Engineer: Which surface of the target does this nanobody cover? The target is an MmcQ/YjbR family DNA-binding protein from Pseudomonadota.

Target sequence: MTFDDVRKLTLAWPEVEDGTSYGTSALKVRKKMLARLKEDGDSLVMPGIPADERDMLVASQPKVFYFTDHYKDYPMVLIRLSKTKRATVEPLLRRQWRALASKAAVRAFDHSQKS

Starting nanobody: EVQLVESGGGLVQPGGSLRLSCAASGRTSSIGAMAWYRQAPGKGRELVAGIFHDGHTNYADSVKGRFTISRDNAKNTLYLQMNSLRPEDTAVYYCAAVELATLLYIASDNDEDNYWGQGTLVTVSS

The predicted pose of the binder on its target:
């Protein structure tokens, strides 16, 4: 998948905004980072992933998930978008969005999914 | 608690070269990216070139092939080598730094959460 696929997916969610951060594309919720395109043009920078979960993700799919030394002390993971698909990435993005969005926005979204 | 001091600005003829330096001090181990910005009279501040901690660089289209950003991690010093200078490169050049935490978690515009130097004037004139 590409970052444009991530953009299309997440911009459908309340309070998600498209922008840039330091010369690269970024998606934000209430001034906080939902995800950013890494400067390599392929990797997704995904904050909000605890270190133990990151280690499990990397161990399970090392061609998809990784981190570098300067990120090692931060709750985040890097995702090679070209090596993965929406089904792997969407649950992580939705969890981060639910953590960052207002409770009213999450509640409104959950209500709109009912019928 | 990061301080940035630029040097190397001055007057140069069109087609000339100039090298800017930016010395970083304080808590430099937490820096995730450094950059050069410029502001011409009557214009907004614009990104010229950036370098991330992993060594990736980016450049504004207007300077690609003419300017080179580099960093000496041992000296905590950022450089901008400017070649083939044009009158439109005339501006105050600012060194900027952003913490890795800000780069990861804050999706603000680059200039809101940066540490900034005081700027150094570059004038390209015959």
């Amino acid at each position: 998948m590409t970052f444009d696929d991530v953009r299309k997916l997440t911009l459908a969610w309340p309070e998600v905004e498209d922008g840039t951060s330091y010369g690269t594309s970024a998606l934000k919720v209430r001034k906080k980072m939902l995800a950013r395109l890494k400067e390599d043009g392929d990797s997704l920078v995904m904050p909000g992933i605890p270190a133990d979960e990151r280690d499990m993700l990397v161990a399970s799919q090392p061609k998809v998930f990784y981190f570098t030394d300067h990120y090692k002390d931060y709750p985040m993971v890097l995702i090679r978008l070209s090596k993965t698909k929406r089904a792997t990435v969407e649950p992580l993005l939705r969890r981060q969005w639910r953590a960052l969005a207002s409770k009213a926005a999450v509640r409104a979204f959950d209500h709109s999914q009912k019928s | 608690e990061v301080q940035l001091v630029e040097s190397g600005g001055g007057l140069v003829q069109p087609g000339g070269s100039l090298r800017l330096s930016c010395a970083a001090s304080g808590r430099t181990s937490s820096i995730g990216a450094m950059a050069w910005y410029r502001q011409a009279p009557g214009k907004g501040r614009e990104l010229v070139a950036g370098i991330f901690h992993d060594g990736h660089t980016n450049y504004a289209d207007s300077v690609k092939g003419r300017f080179t950003i580099s960093r000496d991690n041992a000296k905590n010093t950022l450089y901008l080598q400017m070649n083939s200078l044009r009158p439109e490169d005339t501006a105050v050049y600012y060194c900027a730094a952003v913490e890795l935490a800000t780069l990861l978690y804050i999706a603000s515009d680059n200039d809101e959460d940066n540490y900034w130097g005081q700027g150094t004037l570059v004038t390209v004139s015959s």

Analyst: It covers several strands, their neighbouring loops and a short stretch of helix, a mix of aromatic, aliphatic and charged side chains. All structures and binding effects here come from computational prediction, not laboratory measurement. Numbering is sequential along each chain and follows no antibody scheme.

Engineer: What is the net effect of Ala33→Tyr, in the binder's CDR1?

Analyst: A predicted net gain in binding. The starting design has no reliable placement, whereas this variant sets Tyr33 against target Tyr22. The added ring plausibly supplies packing that alanine is too short to offer. This becomes the parent sequence, on which new mutations are made.

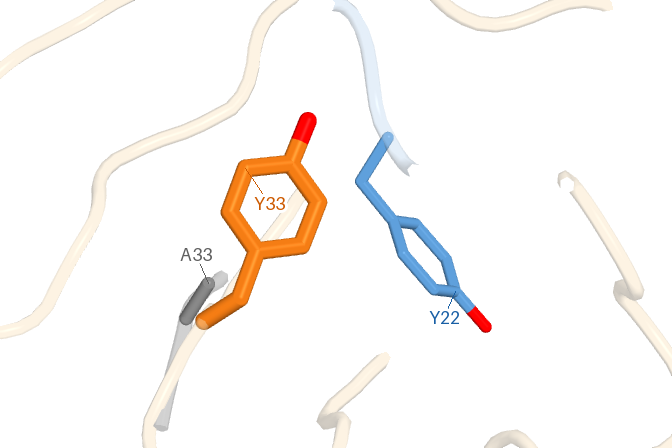
Ala33→Tyr beside target Tyr22, with the old side chain gray, the new one orange and the target's residues blue. These views use one predicted model apiece and draw its polar contacts as dashes; the text follows the consensus of the predictions, so the two can differ.

Engineer: Is Tyr105→Asp, in CDR3, a better binder, worse or equivalent?

Analyst: A far worse binder, by prediction. Tyr105 rests on target Pro47 and Pro75, hydrogen-bonds to the Pro75 backbone and pairs its own backbone with target Met33. With aspartate, no dependable pose emerges. A short, charged group probably cannot replace a ring against prolines.

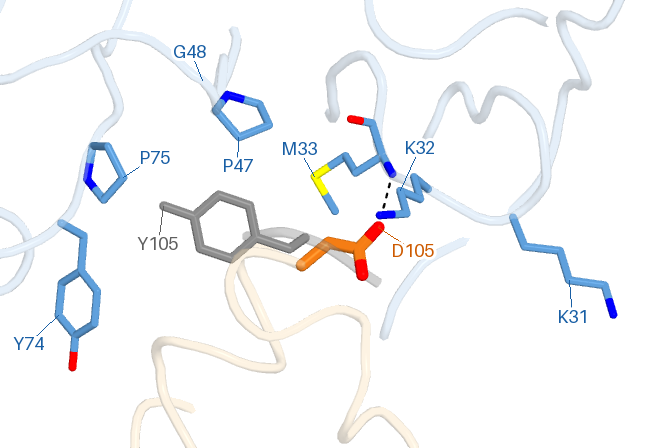
Tyr105→Asp with target Met33, Pro47, Tyr74 and Pro75.

Engineer: Does Tyr105→Phe leave binding intact?

Analyst: Yes, predicted binding is essentially untouched. Phenylalanine keeps the backbone pairing and both proline contacts, and adds target Tyr74. The hydrogen bond to Pro75 goes, suggesting the ring matters more than the hydroxyl. The parent sequence keeps tyrosine.

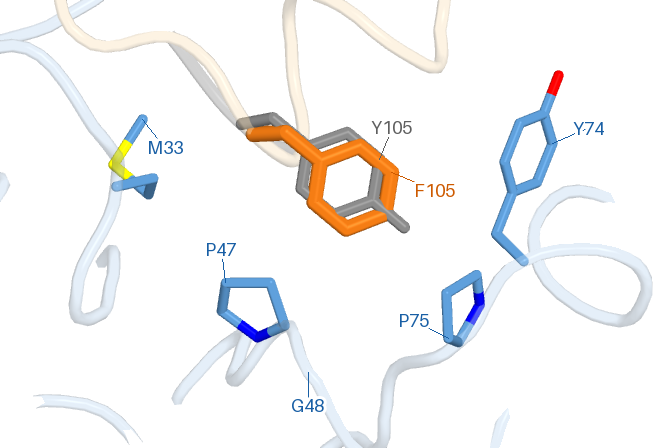
Tyr105→Phe with target Met33, Pro47, Tyr74 and Pro75.

Engineer: Stronger or weaker with Ser30→Ile in CDR1 plus Leu104→Asn in CDR3?

Analyst: Much weaker in the prediction. Ser30 has no consistent target contact, while Leu104 nestles against target Tyr71, Tyr74 and Met76. The double mutant cannot be placed reliably, and this round alone cannot apportion the loss.

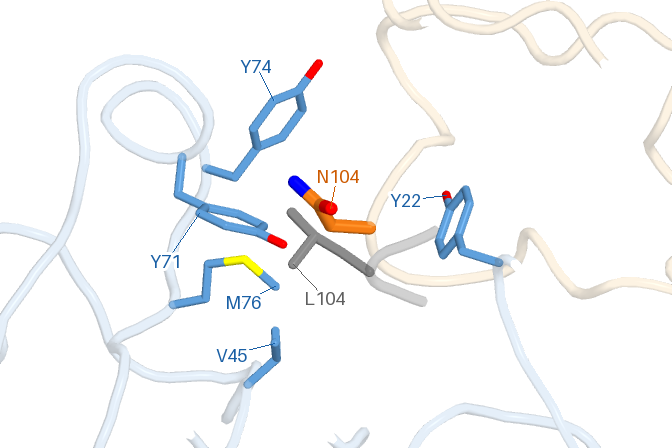
Leu104→Asn with target Tyr22, Tyr71, Tyr74 and Met76.

Engineer: Tighter or looser after Leu104→Trp?

Analyst: Far looser, as modelled. Leucine's fit against the two tyrosines and methionine gives way to an uncertain pose. Tryptophan is also hydrophobic, so its bulk is the likely problem.

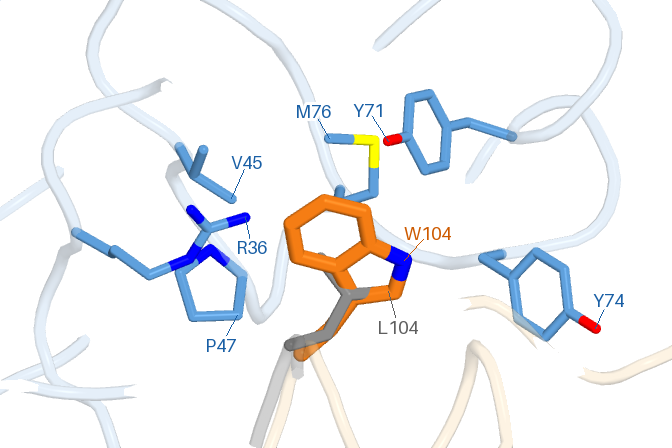
Leu104→Trp with target Val45, Tyr71, Tyr74 and Met76.

Engineer: What happens with Leu104→Asn alone?

Analyst: Predicted binding decreases sharply, again without a settled pose, so this mutation is damaging without any change at Ser30. Asparagine is near leucine's size, but its polar amide presumably suits the hydrophobic patch poorly.

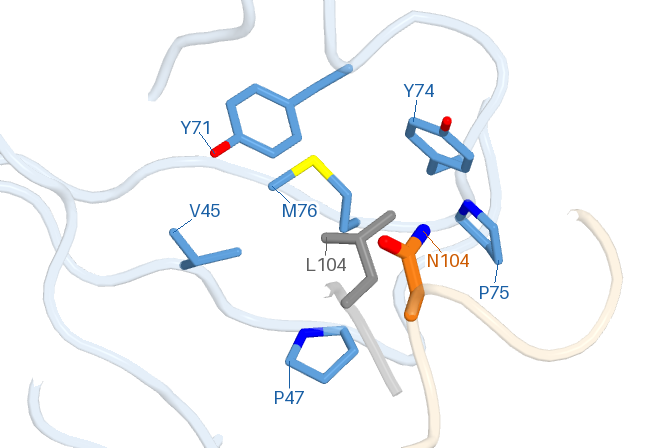
Leu104→Asn with target Val45, Pro47, Tyr71, Tyr74 and Met76.

Engineer: What is the net effect of Val98→Trp, in CDR3?

Analyst: A net loss in computed binding. Either side chain lies against target Tyr22. Binder Thr102 and Ile106 gain backbone hydrogen bonds to that tyrosine, but binder His56 leaves target Asp40, and Tyr105 loses its bond to target Pro75. Accommodating the large ring may disturb the wider fit.

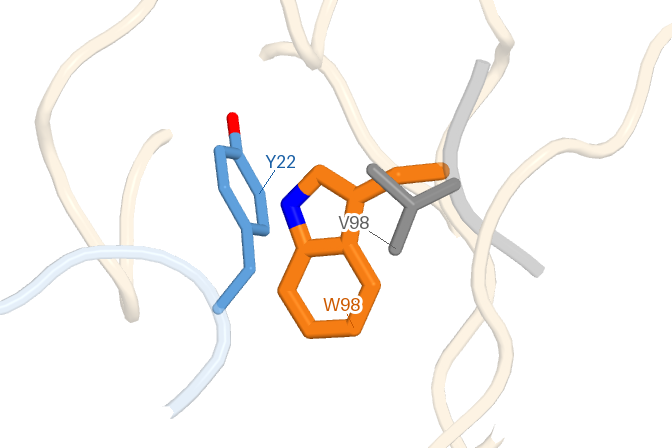
Val98→Trp beside target Tyr22.

Engineer: How does Leu104→Val rate: better, worse or equivalent?

Analyst: A worse predicted binder, though the drop is smaller than with asparagine or tryptophan. Its placement is uncertain. Valine stays aliphatic but may be too short to reach target Tyr71, Tyr74 and Met76 as leucine does.

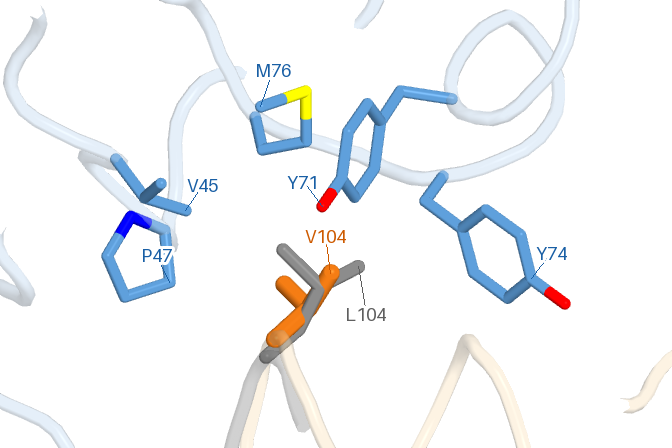
Leu104→Val with target Tyr71, Tyr74 and Met76.

Engineer: Does Leu103→Val, next door, leave binding intact?

Analyst: Yes, it is expected to be about the same. Both residues touch target Tyr22, so a shorter branched side chain seems sufficient here. The parent sequence retains Leu103.

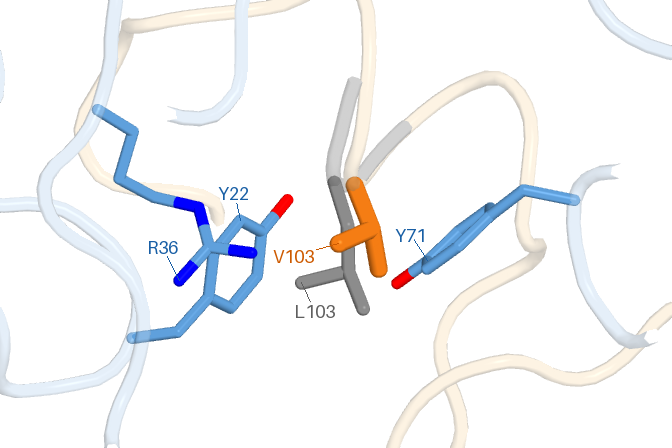
Leu103→Val with target Tyr22, Arg36 and Tyr71.

Engineer: Would Leu104→Phe make a stronger or weaker binder?

Analyst: A much weaker one, by prediction. No trustworthy pose replaces leucine's packing. Although the target offers two tyrosines here, a larger, flat ring apparently fits less well than a branched chain.

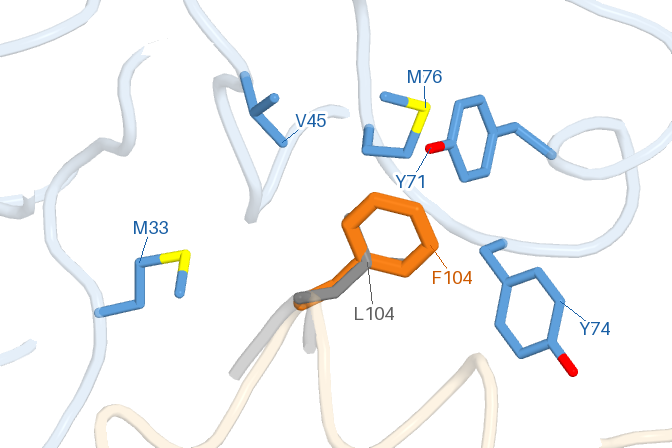
Leu104→Phe with target Met33, Tyr71, Tyr74 and Met76.

Engineer: Tighter or looser after Phe52→Gly, in CDR2?

Analyst: Tighter, as modelled, and Gly52 joins the parent sequence. Phe52 leans on target Thr24 and Glu39, while glycine only grazes Glu39. However, binder Tyr33 now reaches Glu39 and hydrogen-bonds to the target Tyr22 backbone, as binder Asn58 loses its own bond there. Framework Leu47 also meets target Gly23. Removing the ring may give its neighbours room to settle.

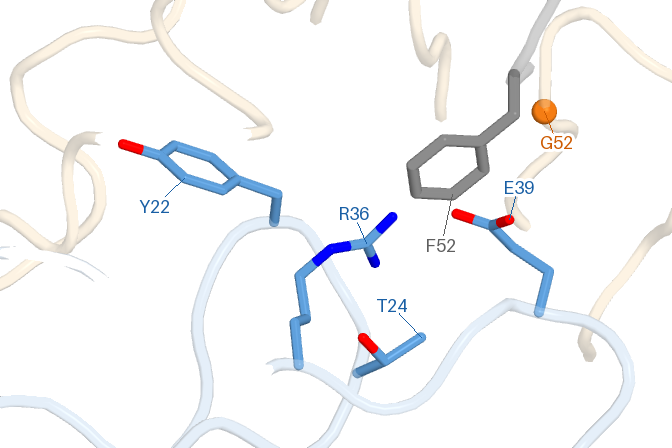
Phe52→Gly with target Tyr22, Thr24 and Glu39.

Engineer: What happens with Tyr105→Trp and Ile106→Gly together?

Analyst: Computed binding decreases greatly. In the parent sequence, Tyr105 sits against target Pro47, Tyr74 and Pro75, and the Ile106 backbone bonds to target Tyr22. The variant has no well-defined placement. An oversized ring or a floppier loop could be responsible, but neither mutation is isolated.

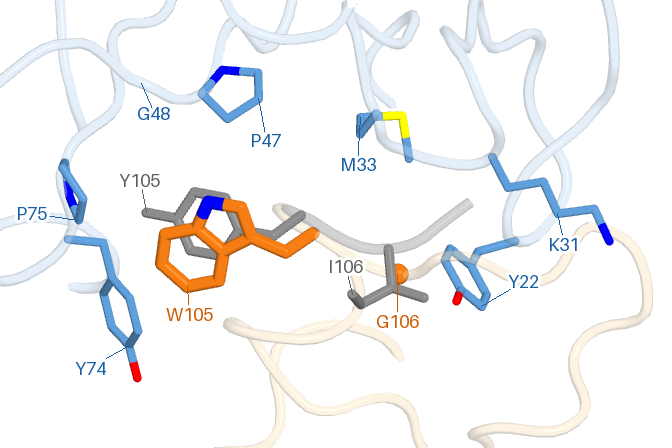
Tyr105→Trp and Ile106→Gly with target Tyr22, Met33, Pro47 and Pro75.

Engineer: What is the net effect of His56→Tyr in CDR2 with Ser108→Asp in CDR3?

Analyst: A predicted net gain, and both enter the parent sequence. Tyr56 lies along target Glu39 and Asp40, as histidine does. Asp108, like serine, only brushes target Tyr22 and Lys31. Elsewhere, the binder's Ala107 backbone gains a bond to target Ser21, while Tyr33 loses its packing against Glu39. These contacts don't clearly explain the gain or single out either mutation.

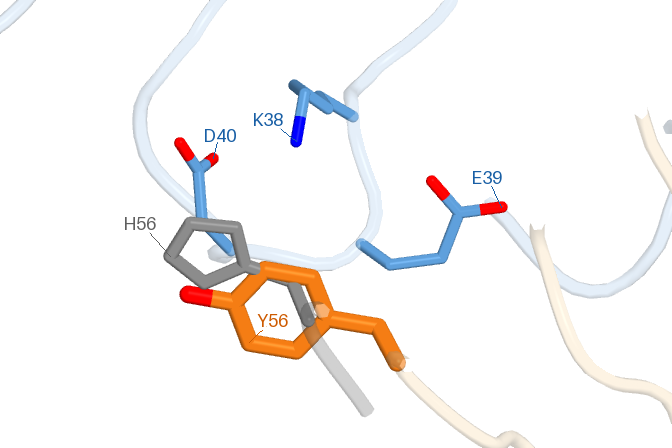
His56→Tyr with target Lys38, Glu39 and Asp40.

Engineer: Is Gly52→Phe now better, worse or equivalent?

Analyst: Far worse in the prediction. Glycine has no persistent contact, whereas the restored ring meets target Tyr22 and His70 in a shifted pose. Despite some new contacts, binder Asp54 loses its salt bridge to target Lys38, His53 leaves target His70, and Tyr33 loses its bond to the Tyr22 backbone. Bulk here again seems to obstruct the neighbours.

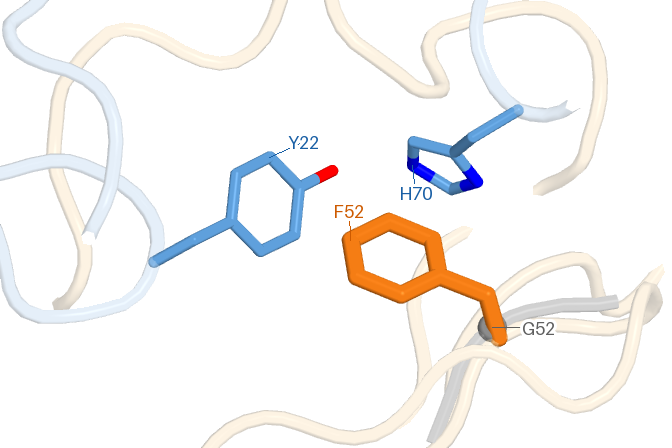
Gly52→Phe with target Tyr22 and His70, the old binder laid onto the new pose.

Engineer: Does Leu104→Asp leave binding intact?

Analyst: No, it severely impairs predicted binding, and the pose becomes unreliable. Putting a charge where leucine meets target Tyr71, Tyr74 and Met76 probably costs both packing and hydration.

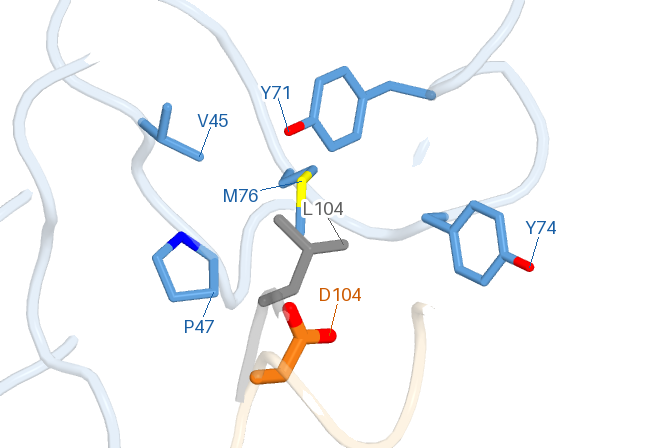
Leu104→Asp with target Tyr71, Tyr74 and Met76.

Engineer: Stronger or weaker with Leu103→Phe?

Analyst: Weaker, as computed. Phenylalanine keeps the target Tyr22 contact and adds Arg36, and binder Tyr105 gains contacts too. Yet binder Asn58 and Ile106 lose hydrogen bonds to Tyr22, and Ala107 loses its bond to target Ser21. Since valine is tolerated, the extra bulk may be unsettling the fit along this target loop.

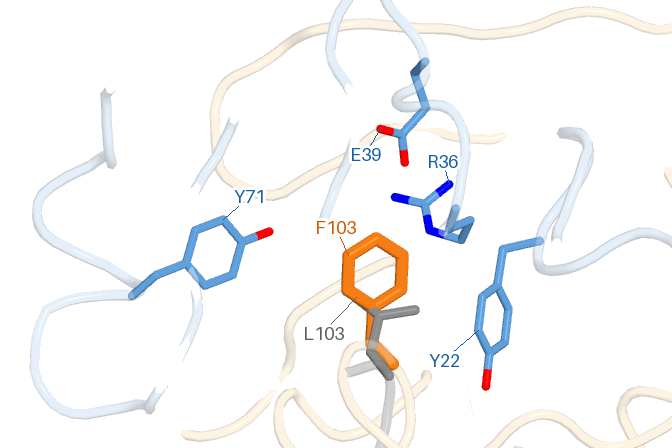
Leu103→Phe with target Tyr22, Arg36, Glu39 and Tyr71.

Engineer: Tighter or looser after Tyr33→Arg?

Analyst: Tighter, by prediction, and Arg33 is carried forward. It keeps the hydrogen bond to the target Tyr22 backbone, trades packing against Tyr22 for Gly23, and forms a salt bridge with target Glu39. Reach probably helps both tyrosine and arginine over alanine, with arginine adding a complementary charge.

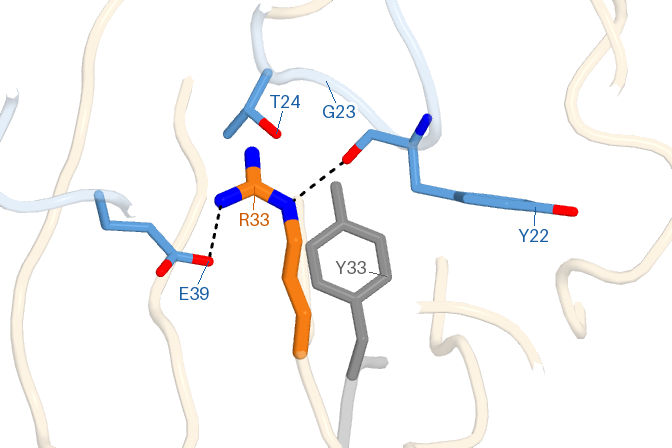
Tyr33→Arg with target Tyr22, Gly23, Thr24 and Glu39.

Engineer: Which design comes out best overall?

Analyst: The one carrying Ala33→Arg, Phe52→Gly, His56→Tyr and Ser108→Asp. It is predicted to bind far better than the start, with a confidently modelled interface.

Final sequence: EVQLVESGGGLVQPGGSLRLSCAASGRTSSIGRMAWYRQAPGKGRELVAGIGHDGYTNYADSVKGRFTISRDNAKNTLYLQMNSLRPEDTAVYYCAAVELATLLYIADDNDEDNYWGQGTLVTVSS

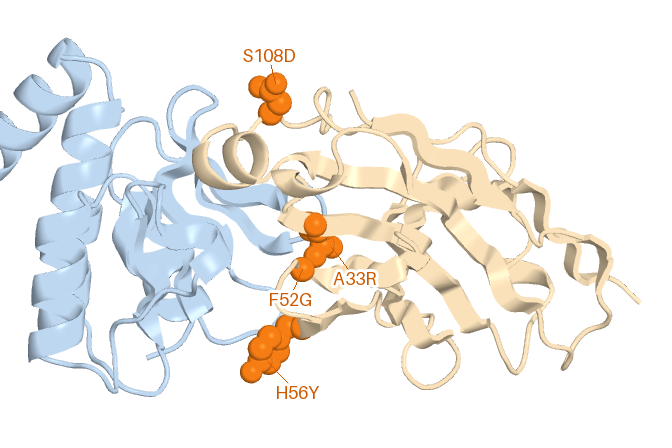
The final complex, with the target pale blue, the binder pale orange and side chains that differ from the start as orange spheres.

Engineer: So what does this target want from a binder?

Analyst: The predictions favor a closely fitted hydrophobic CDR3. Position 104 wants leucine against target Tyr71, Tyr74 and Met76, and position 105 wants tyrosine or phenylalanine against target Pro47 and Pro75, with its backbone paired to Met33. Modest aliphatic side chains at 98 and 103 suit target Tyr22.

In the other loops, they favor arginine at 33 opposite target Glu39 and glycine at 52, in a pose where binder Asp54 pairs with target Lys38. Tyr56 and Asp108 are supported only as a pair. They argue against shorter, polar or aromatic replacements at 104, aspartate at 105, and bulky rings at 52, 98 or 103, even where those rings make contacts of their own.